# An antibody Fv against an archaeal DUF5050 protein

The surface covered by this antibody Fv was a patch of strands and loops on a DUF5050 domain-containing protein from Archaea. Acidic and basic side chains lay close together there, with a few hydrophobic ones among them.

Target sequence: MGEKLEELDIEKESGWLYYAKNVDGTLSVFRSKMNRGGGKMDNPEREEIKSTDLKPDYSKYIYYVDGDGDIARAERKNA

Starting design: VH: QITLKESGPTLVKPTQTLTLTCTVSGFSLTKHIVHWIRQPPGKALEWLGVIDTKGIPTYNAAFMSRLTITKDNSKNQVVLTMNNMDPVDTATYYCARVNRLLVGFAYWGQGTLVTVSS VL: DIQMTQSPSSLSASVGDRVTITCKASQDIFNNLAWYQQKPGKAPKLLIYDASLRVTGVPDRFSGSGYGTDFTFTISSLQPEDIATYFCQQNLILPHTFGQGTKLEIK

Here is the predicted structure of the unmutated complex.
Amino acid sequence: MGEKLEELDIEKESGWLYYAKNVDGTLSVFRSKMNRGGGKMDNPEREEIKSTDLKPDYSKYIYYVDGDGDIARAERKNA
Amino acid sequence: QITLKESGPTLVKPTQTLTLTCTVSGFSLTKHIVHWIRQPPGKALEWLGVIDTKGIPTYNAAFMSRLTITKDNSKNQVVLTMNNMDPVDTATYYCARVNRLLVGFAYWGQGTLVTVSS
Amino acid sequence: DIQMTQSPSSLSASVGDRVTITCKASQDIFNNLAWYQQKPGKAPKLLIYDASLRVTGVPDRFSGSGYGTDFTFTISSLQPEDIATYFCQQNLILPHTFGQGTKLEIK
């Protein structure tokens, strides 16, 4: 449900959450190890998977990693 | 060990140009980005700008007309130049680096106080 | 630009007290908030990232919470070495912007 911005072809592993985050002005794809029991983890295992040159516009969009392992965006519902 | 250190003049007269150098060690400027941040006495930190690994700068719009950031990867130096200094620019100037996994400024120089007065 | 409004600007508390500091963003920053400690004459020290996660080595008495626009930083039991200024920072977009700080003193 959104617009694909860049094909990254990331192969998602079970047990990891994949997401986009702005680091130093551009989007990078991260993954964080899921906690099976729920609850907050101090210092969770996380990795930067791939950096991009994409500059986000959070006034209009949210950004995510879609089912194909690509970075995508959707318009914010409440903006 | 990751270190950053600011150097340059501590006293500048109004209208003069400030040049500060951040010298880094323990990491490469080809892979990591150094930010300039200042703190006026008793006030909030203000982000000034950055130059990316490809040499493209991004400046805070409030300062961009007076601000130039350059770097020399081989000398491990990032240079801040700010024109037309005014007493309101009196501040401690820091260079800092983000820890990319935390997305937070984990590494800071000690800072240098620059006083702008006649 | 995203404005960060922090309160209170100063706070006096006794050793062992629970201390709470709040930070409000002018627009939704999700969890993209950090908390710093700054002692006089020193550079800031990062304590909390992603609104609620402690940097390795930061004592358990420090915590953060919040999502969206309203964020809270808590010291569960104030210690003498916690005298400092504390401030928040949004890292969602450039320019990064900071709260004005809360100066914490011991009674």
């Amino acid at each position: 449900m959104g617009e694909k911005l860049e094909e990254l072809d990331i192969e998602k592993e079970s047990g990891w959450l994949y997401y986009a985050k702005n680091v130093d002005g551009t989007l990078s794809v991260f993954r964080s190890k899921m906690n099976r029991g729920g609850g907050k983890m101090d210092n969770p295992e996380r990795e930067e998977i791939k950096s991009t040159d994409l500059k986000p516009d959070y006034s209009k969009y949210i950004y995510y990693v879609d089912g194909d392992g690509d970075i995508a965006r959707a318009e914010r519902k409440n903006a | 060990q990751i270190t950053l250190k600011e150097s340059g003049p501590t006293l500048v007269k109004p209208t003069q140009t400030l040049t500060l150098t951040c010298t880094v060690s323990g990491f490469s400027l080809t892979k990591h980005i150094v930010h300039w941040i200042r703190q006026p006495p008793g006030k909030a930190l203000e982000w000034l700008g950055v130059i990316d690994t490809k040499g493209i700068p991004t400046y805070n719009a409030a300062f961009m007309s007076r601000l130039t950031i350059t770097k020399d990867n081989s000398k491990n130096q990032v240079v801040l130049t700010m024109n037309n200094m005014d007493p309101v620019d009196t501040a401690t100037y820091y260079c800092a680096r983000v820890n990319r996994l935390l997305v937070g400024f984990a590494y800071w120089g000690q800072g240098t106080l620059v006083t702008v007065s006649s | 630009d995203i404005q960060m409004t922090q309160s209170p600007s100063s706070l006096s508390a006794s050793v062992g007290d629970r201390v709470t500091i709040t930070c409000k963003a002018s627009q939704d920053i999700f969890n993209n908030l950090a908390w710093y400690q700054q002692k006089p004459g020193k550079a800031p020290k990062l304590l909390i990232y992603d609104a609620s996660l402690r940097v390795t080595g930061v004592p358990d008495r420090f915590s953060g919470s919040g999502y969206g626009t309203d964020f809270t930083f808590t010291i569960s039991s104030l210690q003498p070495e916690d005298i400092a200024t504390y401030f928040c920072q949004q890292n969602l977009i450039l320019p990064h912007t900071f709260g004005q700080g809360t100066k914490l003193e011991i009674k």

The structures and binding outcomes described here were all computed predictions, not measurements. Binder residues carry a VH or VL label, target residues carry none, and numbering runs sequentially along each chain rather than by an antibody scheme. Each candidate was built on and compared with the reference, the best design up to that point.

## The CDR-H3 tip and CDR-L2

The first candidate was VH L101D. The leucine had rested against R46 and E47, with a backbone hydrogen bond to R46. This candidate scored below the starting design. It could not be placed reliably on the target, but aspartate plausibly gave up nonpolar packing while bringing a negative charge near E47.

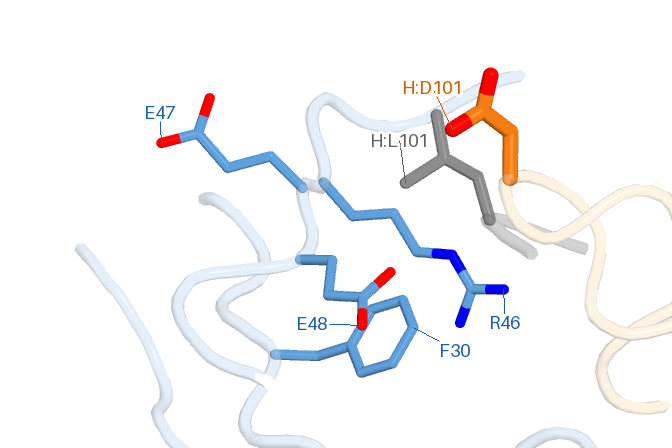
VH L101D beside F30, R46, E47 and E48, with the old side chain gray, the new one orange and target residues blue. Dashes in these pictures mark polar contacts in a single prediction; the discussion ignores those that don't recur across predictions.

Next came VL D50Q + VL R54K. The aspartate had formed salt bridges with K21 and R46, and the arginine with D42. The pair was predicted to bind far more weakly, and its binding geometry was uncertain. Removing an acid between two basic residues was a likely cost, though neither substitution was tested alone.

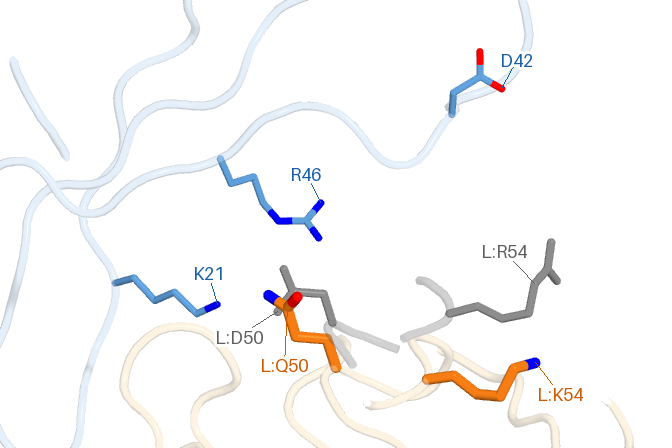
VL D50Q + VL R54K with K21, D42 and R46.

## Around D24 and CDR-L3

In VH V98Y + VL L92V, the original valine had touched D24, while the leucine had leaned on Y58 and made a backbone hydrogen bond to N22. The candidate underperformed in silico. Those contacts all survived, VL Y49 gained packing against R46, and VL H96 gained a hydrogen bond to D24, so the contacts did not explain the decline.

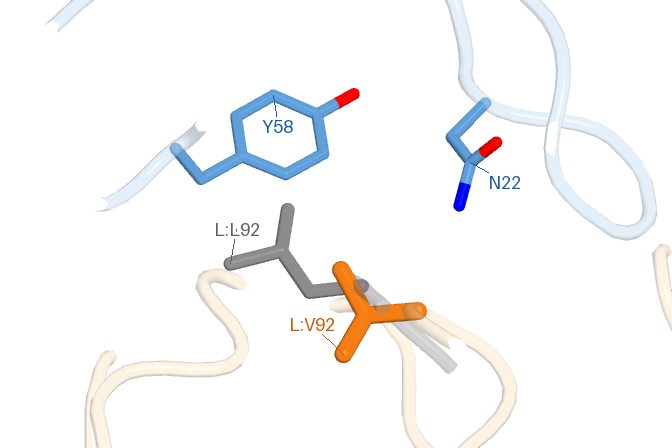
VL L92V with N22 and Y58.

VH V98R + VL D28W replaced the same valine beside D24, along with an aspartate that had paired with R76. It scored below the reference. The arginine formed a salt bridge with D24 and VH V103 reached F30, but the tryptophan only grazed R76. The lost charge pair may have outweighed the gains, or large residues may have fitted poorly at VH 98.

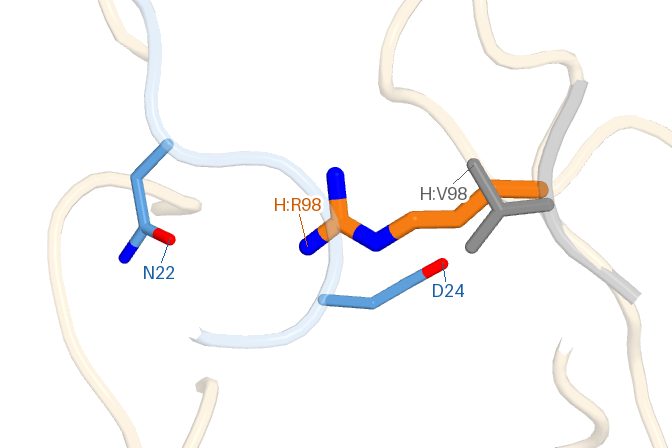
VH V98R with N22 and D24.

VL H96A shortened a CDR-L3 histidine that had no lasting contact with the target. It was predicted to bind more tightly and became the reference. The alanine made no lasting contact either. An unfavorable approach between VL D60 and D42 disappeared, but that had also happened in the previous candidate, so the cause remained unclear.

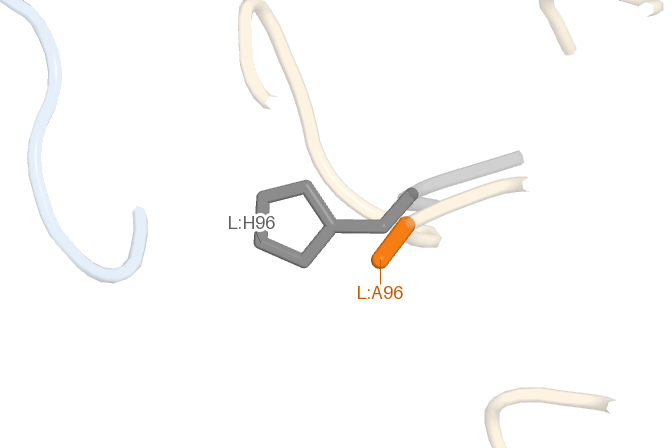
VL H96A, with no target residue near enough to draw.

VL N91T + VL I93Q changed an asparagine that had brushed N22 and an isoleucine that had lain against Y58. The pair outperformed the reference in silico and was carried forward with VL H96A. The threonine still brushed N22, and the glutamine touched N22 and Y58 only lightly. These contacts offered no clear explanation, and neither substitution could be credited separately.

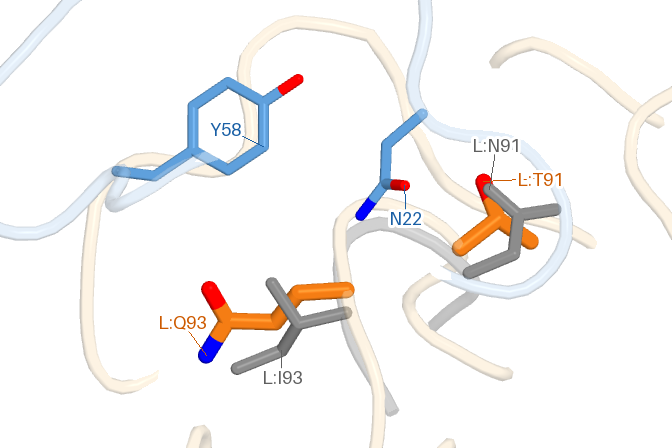
VL N91T + VL I93Q with N22 and Y58.

## The light chain along the N43 loop

VL D28Q + VL Y49Q altered the salt-bridge partner of R76 and a framework tyrosine that, in this reference, lightly touched N43 and R46. It scored far below the reference. VL Q28 met R76 without a charge pair, VL Q49 held no stable contact, and VL L53 lost its packing against P44. Either substitution could have been responsible.

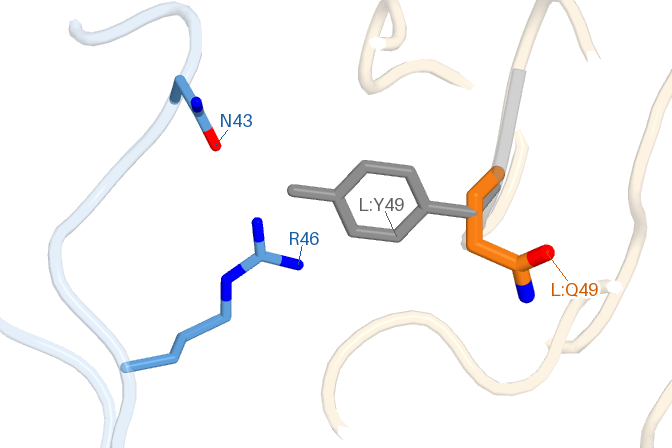
VL Y49Q with N43 and R46.

In VH H32Y + VL L53F, the histidine had no regular target partner, and the leucine had rested on P44. Predicted binding was about unchanged, and the reference stayed. The tyrosine found no partner, while the phenylalanine covered both K40 and P44. The extra contact apparently added little.

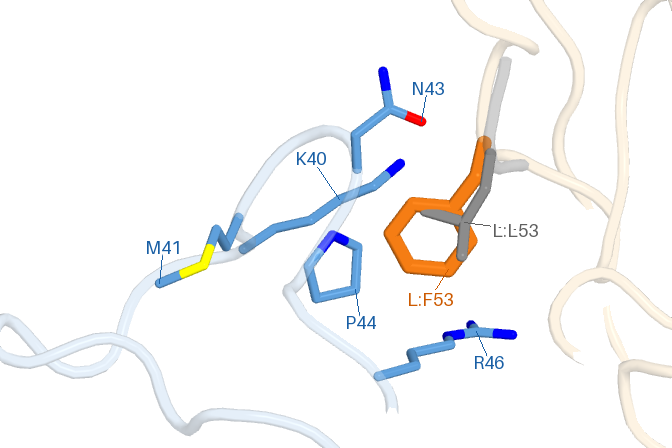
VL L53F with K40, M41, N43, P44 and R46.

VL Y49L then changed only the tyrosine bordering N43 and R46. This candidate was predicted to bind far more weakly. The leucine kept just a glancing contact with R46. Such a small change in contacts hardly explained so large a loss; perhaps the aromatic ring supported the neighboring binder loops.

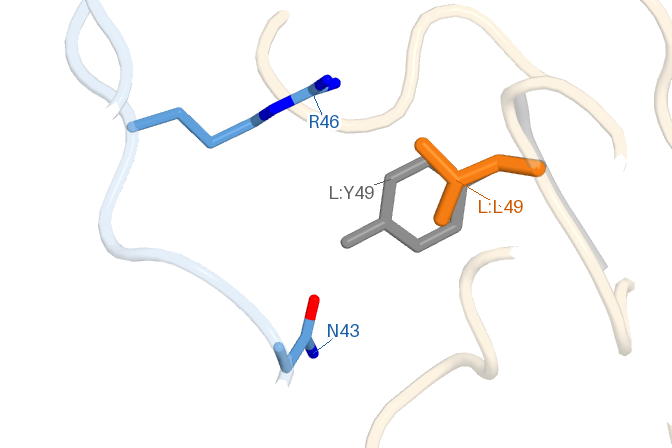
VL Y49L with N43 and R46.

## CDR-H1 at D24, and the stretch from N43 to E47

VH H35R replaced a histidine that had hydrogen-bonded to D24. It underperformed the reference in silico. The arginine pressed against D24 and formed a salt bridge, but VH L101 lost its packing with R46, and VH V103 with V23. The longer side chain probably gained its charge pair at the expense of the fit of CDR-H3.

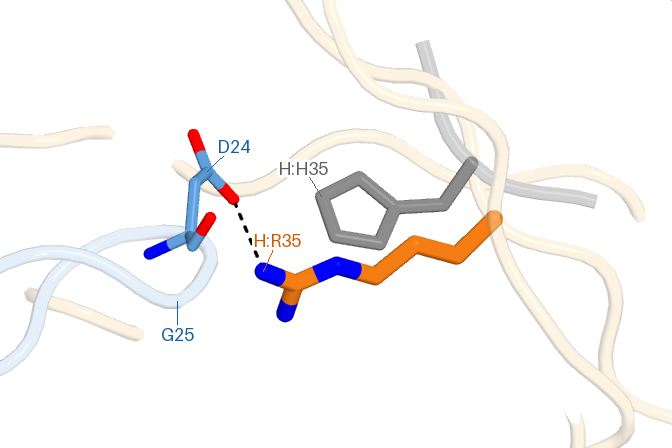
VH H35R with D24 and G25.

VL R54A removed an arginine that, in the current reference, only skimmed N43. The candidate scored about level and was not kept. The alanine made a backbone hydrogen bond to N43, which needs no long side chain. This suggested that VL D50Q had been the costlier half of the earlier CDR-L2 pair.

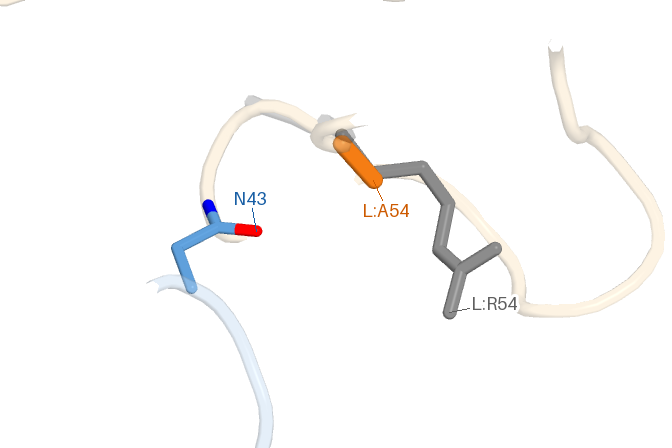
VL R54A with N43.

VH L101I + VL Y49L came next. The leucine had packed against F30, R46 and E47, with its backbone bond to R46, and the tyrosine had grazed N43 and R46. The pair scored far below the reference. The isoleucine retained only the R46 interactions, and VL L49 had no persistent contact. Given its effect alone, VL Y49L was the likely cause.

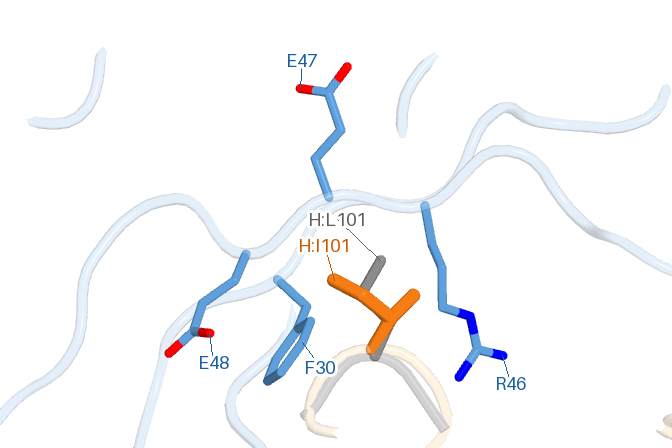
VH L101I with F30, R46, E47 and E48.

VH H35E returned to the histidine hydrogen-bonded to D24. Predicted binding was far weaker. The glutamate put one carboxylate next to another, presumably turning an attraction into a repulsion. Taken with the arginine result, this suggested that the site suited a compact hydrogen-bond donor.

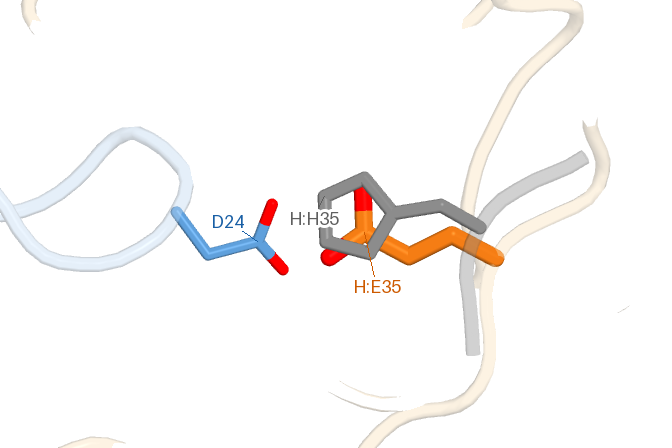
VH H35E with D24.

VH I33A trimmed a nearby isoleucine that had sat against D24. It scored above the reference and was carried forward. The alanine still packed against D24. A methyl group may have left the aspartate more room for its polar partners, with less nonpolar bulk beside its charge.

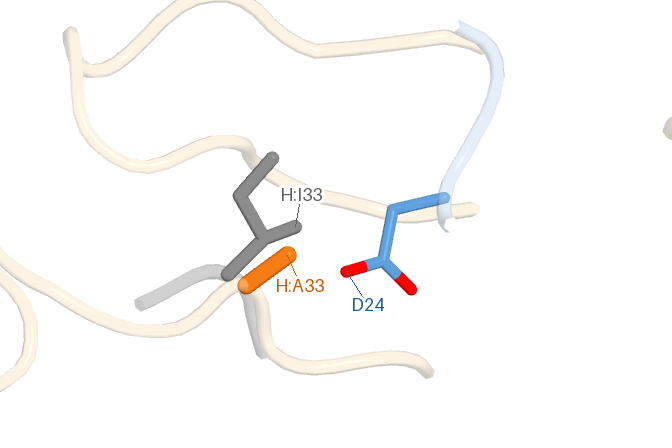
VH I33A with D24.

## CDR-H3 from tip to base

VH L101I + VL S52G changed the leucine lying across F30, R46 and E47, and a serine that just reached K40. The pair performed about equally in silico and was not retained. The isoleucine kept the backbone bond and the packing with R46 and E47, though not F30, while the glycine had no stable contact. A similar hydrophobic residue thus seemed acceptable where aspartate had not been.

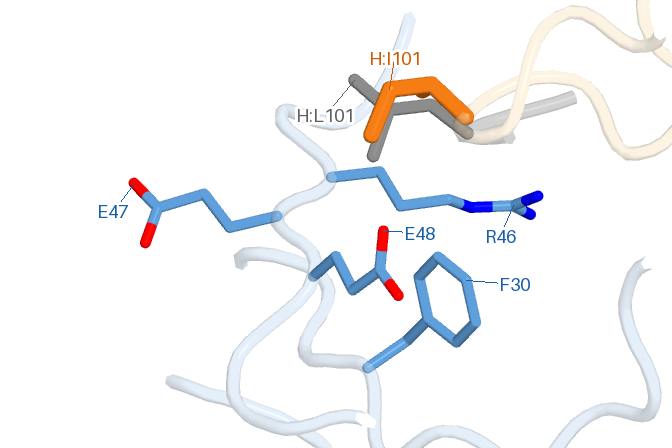
VH L101I among F30, R46, E47 and E48.

VH A106G removed a methyl group from a residue with no sustained target contact. It scored on a par with the reference, which stayed in place. The glycine did not engage the target either, consistent with a position outside the working interface.

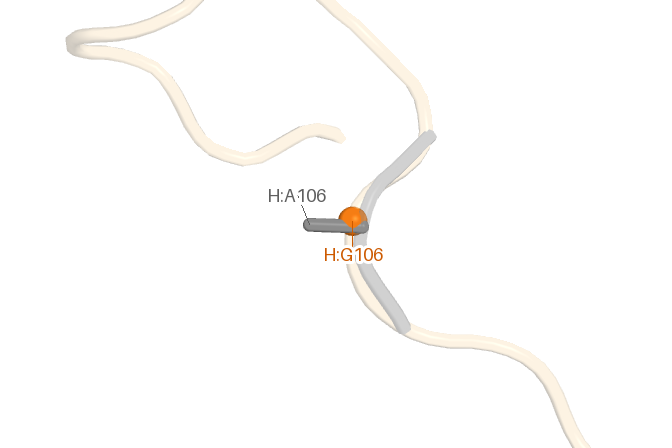
VH A106G, with no target residue near enough to draw.

## The whole interface

The best design carried VH I33A + VL N91T + VL I93Q + VL H96A and was predicted to bind far more tightly than the start, with a confidently modelled interface.

Final design: VH: QITLKESGPTLVKPTQTLTLTCTVSGFSLTKHAVHWIRQPPGKALEWLGVIDTKGIPTYNAAFMSRLTITKDNSKNQVVLTMNNMDPVDTATYYCARVNRLLVGFAYWGQGTLVTVSS VL: DIQMTQSPSSLSASVGDRVTITCKASQDIFNNLAWYQQKPGKAPKLLIYDASLRVTGVPDRFSGSGYGTDFTFTISSLQPEDIATYFCQQTLQLPATFGQGTKLEIK

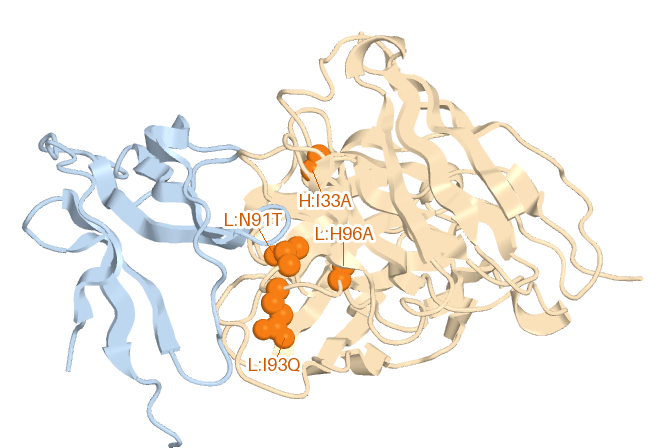
The final complex, with the target pale blue, the binder pale orange and the side chains that differ from the start as orange spheres.

So what did this target want from a binder? On the heavy chain, the predictions favored a small residue at VH 33 and histidine at VH 35, both against D24. VH R100 formed salt bridges with D24 and E48 and a hydrogen bond with S28, VH K54 paired with D53, and VH V103 covered V23, although these positions were never varied. VH 101 suited an aliphatic side chain, leucine or apparently isoleucine, beside R46 and E47.

On the light chain, the favored design kept acids opposite the target's bases: VL D50 facing K21 and R46, and VL D28 facing R76. Both were changed only in pairs, so their individual importance remained an inference. Tyrosine was strongly preferred to leucine at VL 49, beside N43. VL N32 and VL T56 supplied hydrogen bonds to K21 and N43 respectively, while VL L53 and VL L92 offered nonpolar surfaces to P44 and Y58. CDR-L3 fared better with alanine at VL 96, and with VL T91 and VL Q93 together.

The predictions argued against acids at VH 35 or VH 101, against losing VL Y49, and probably against added bulk around D24, where even candidates with a new salt bridge scored below their reference.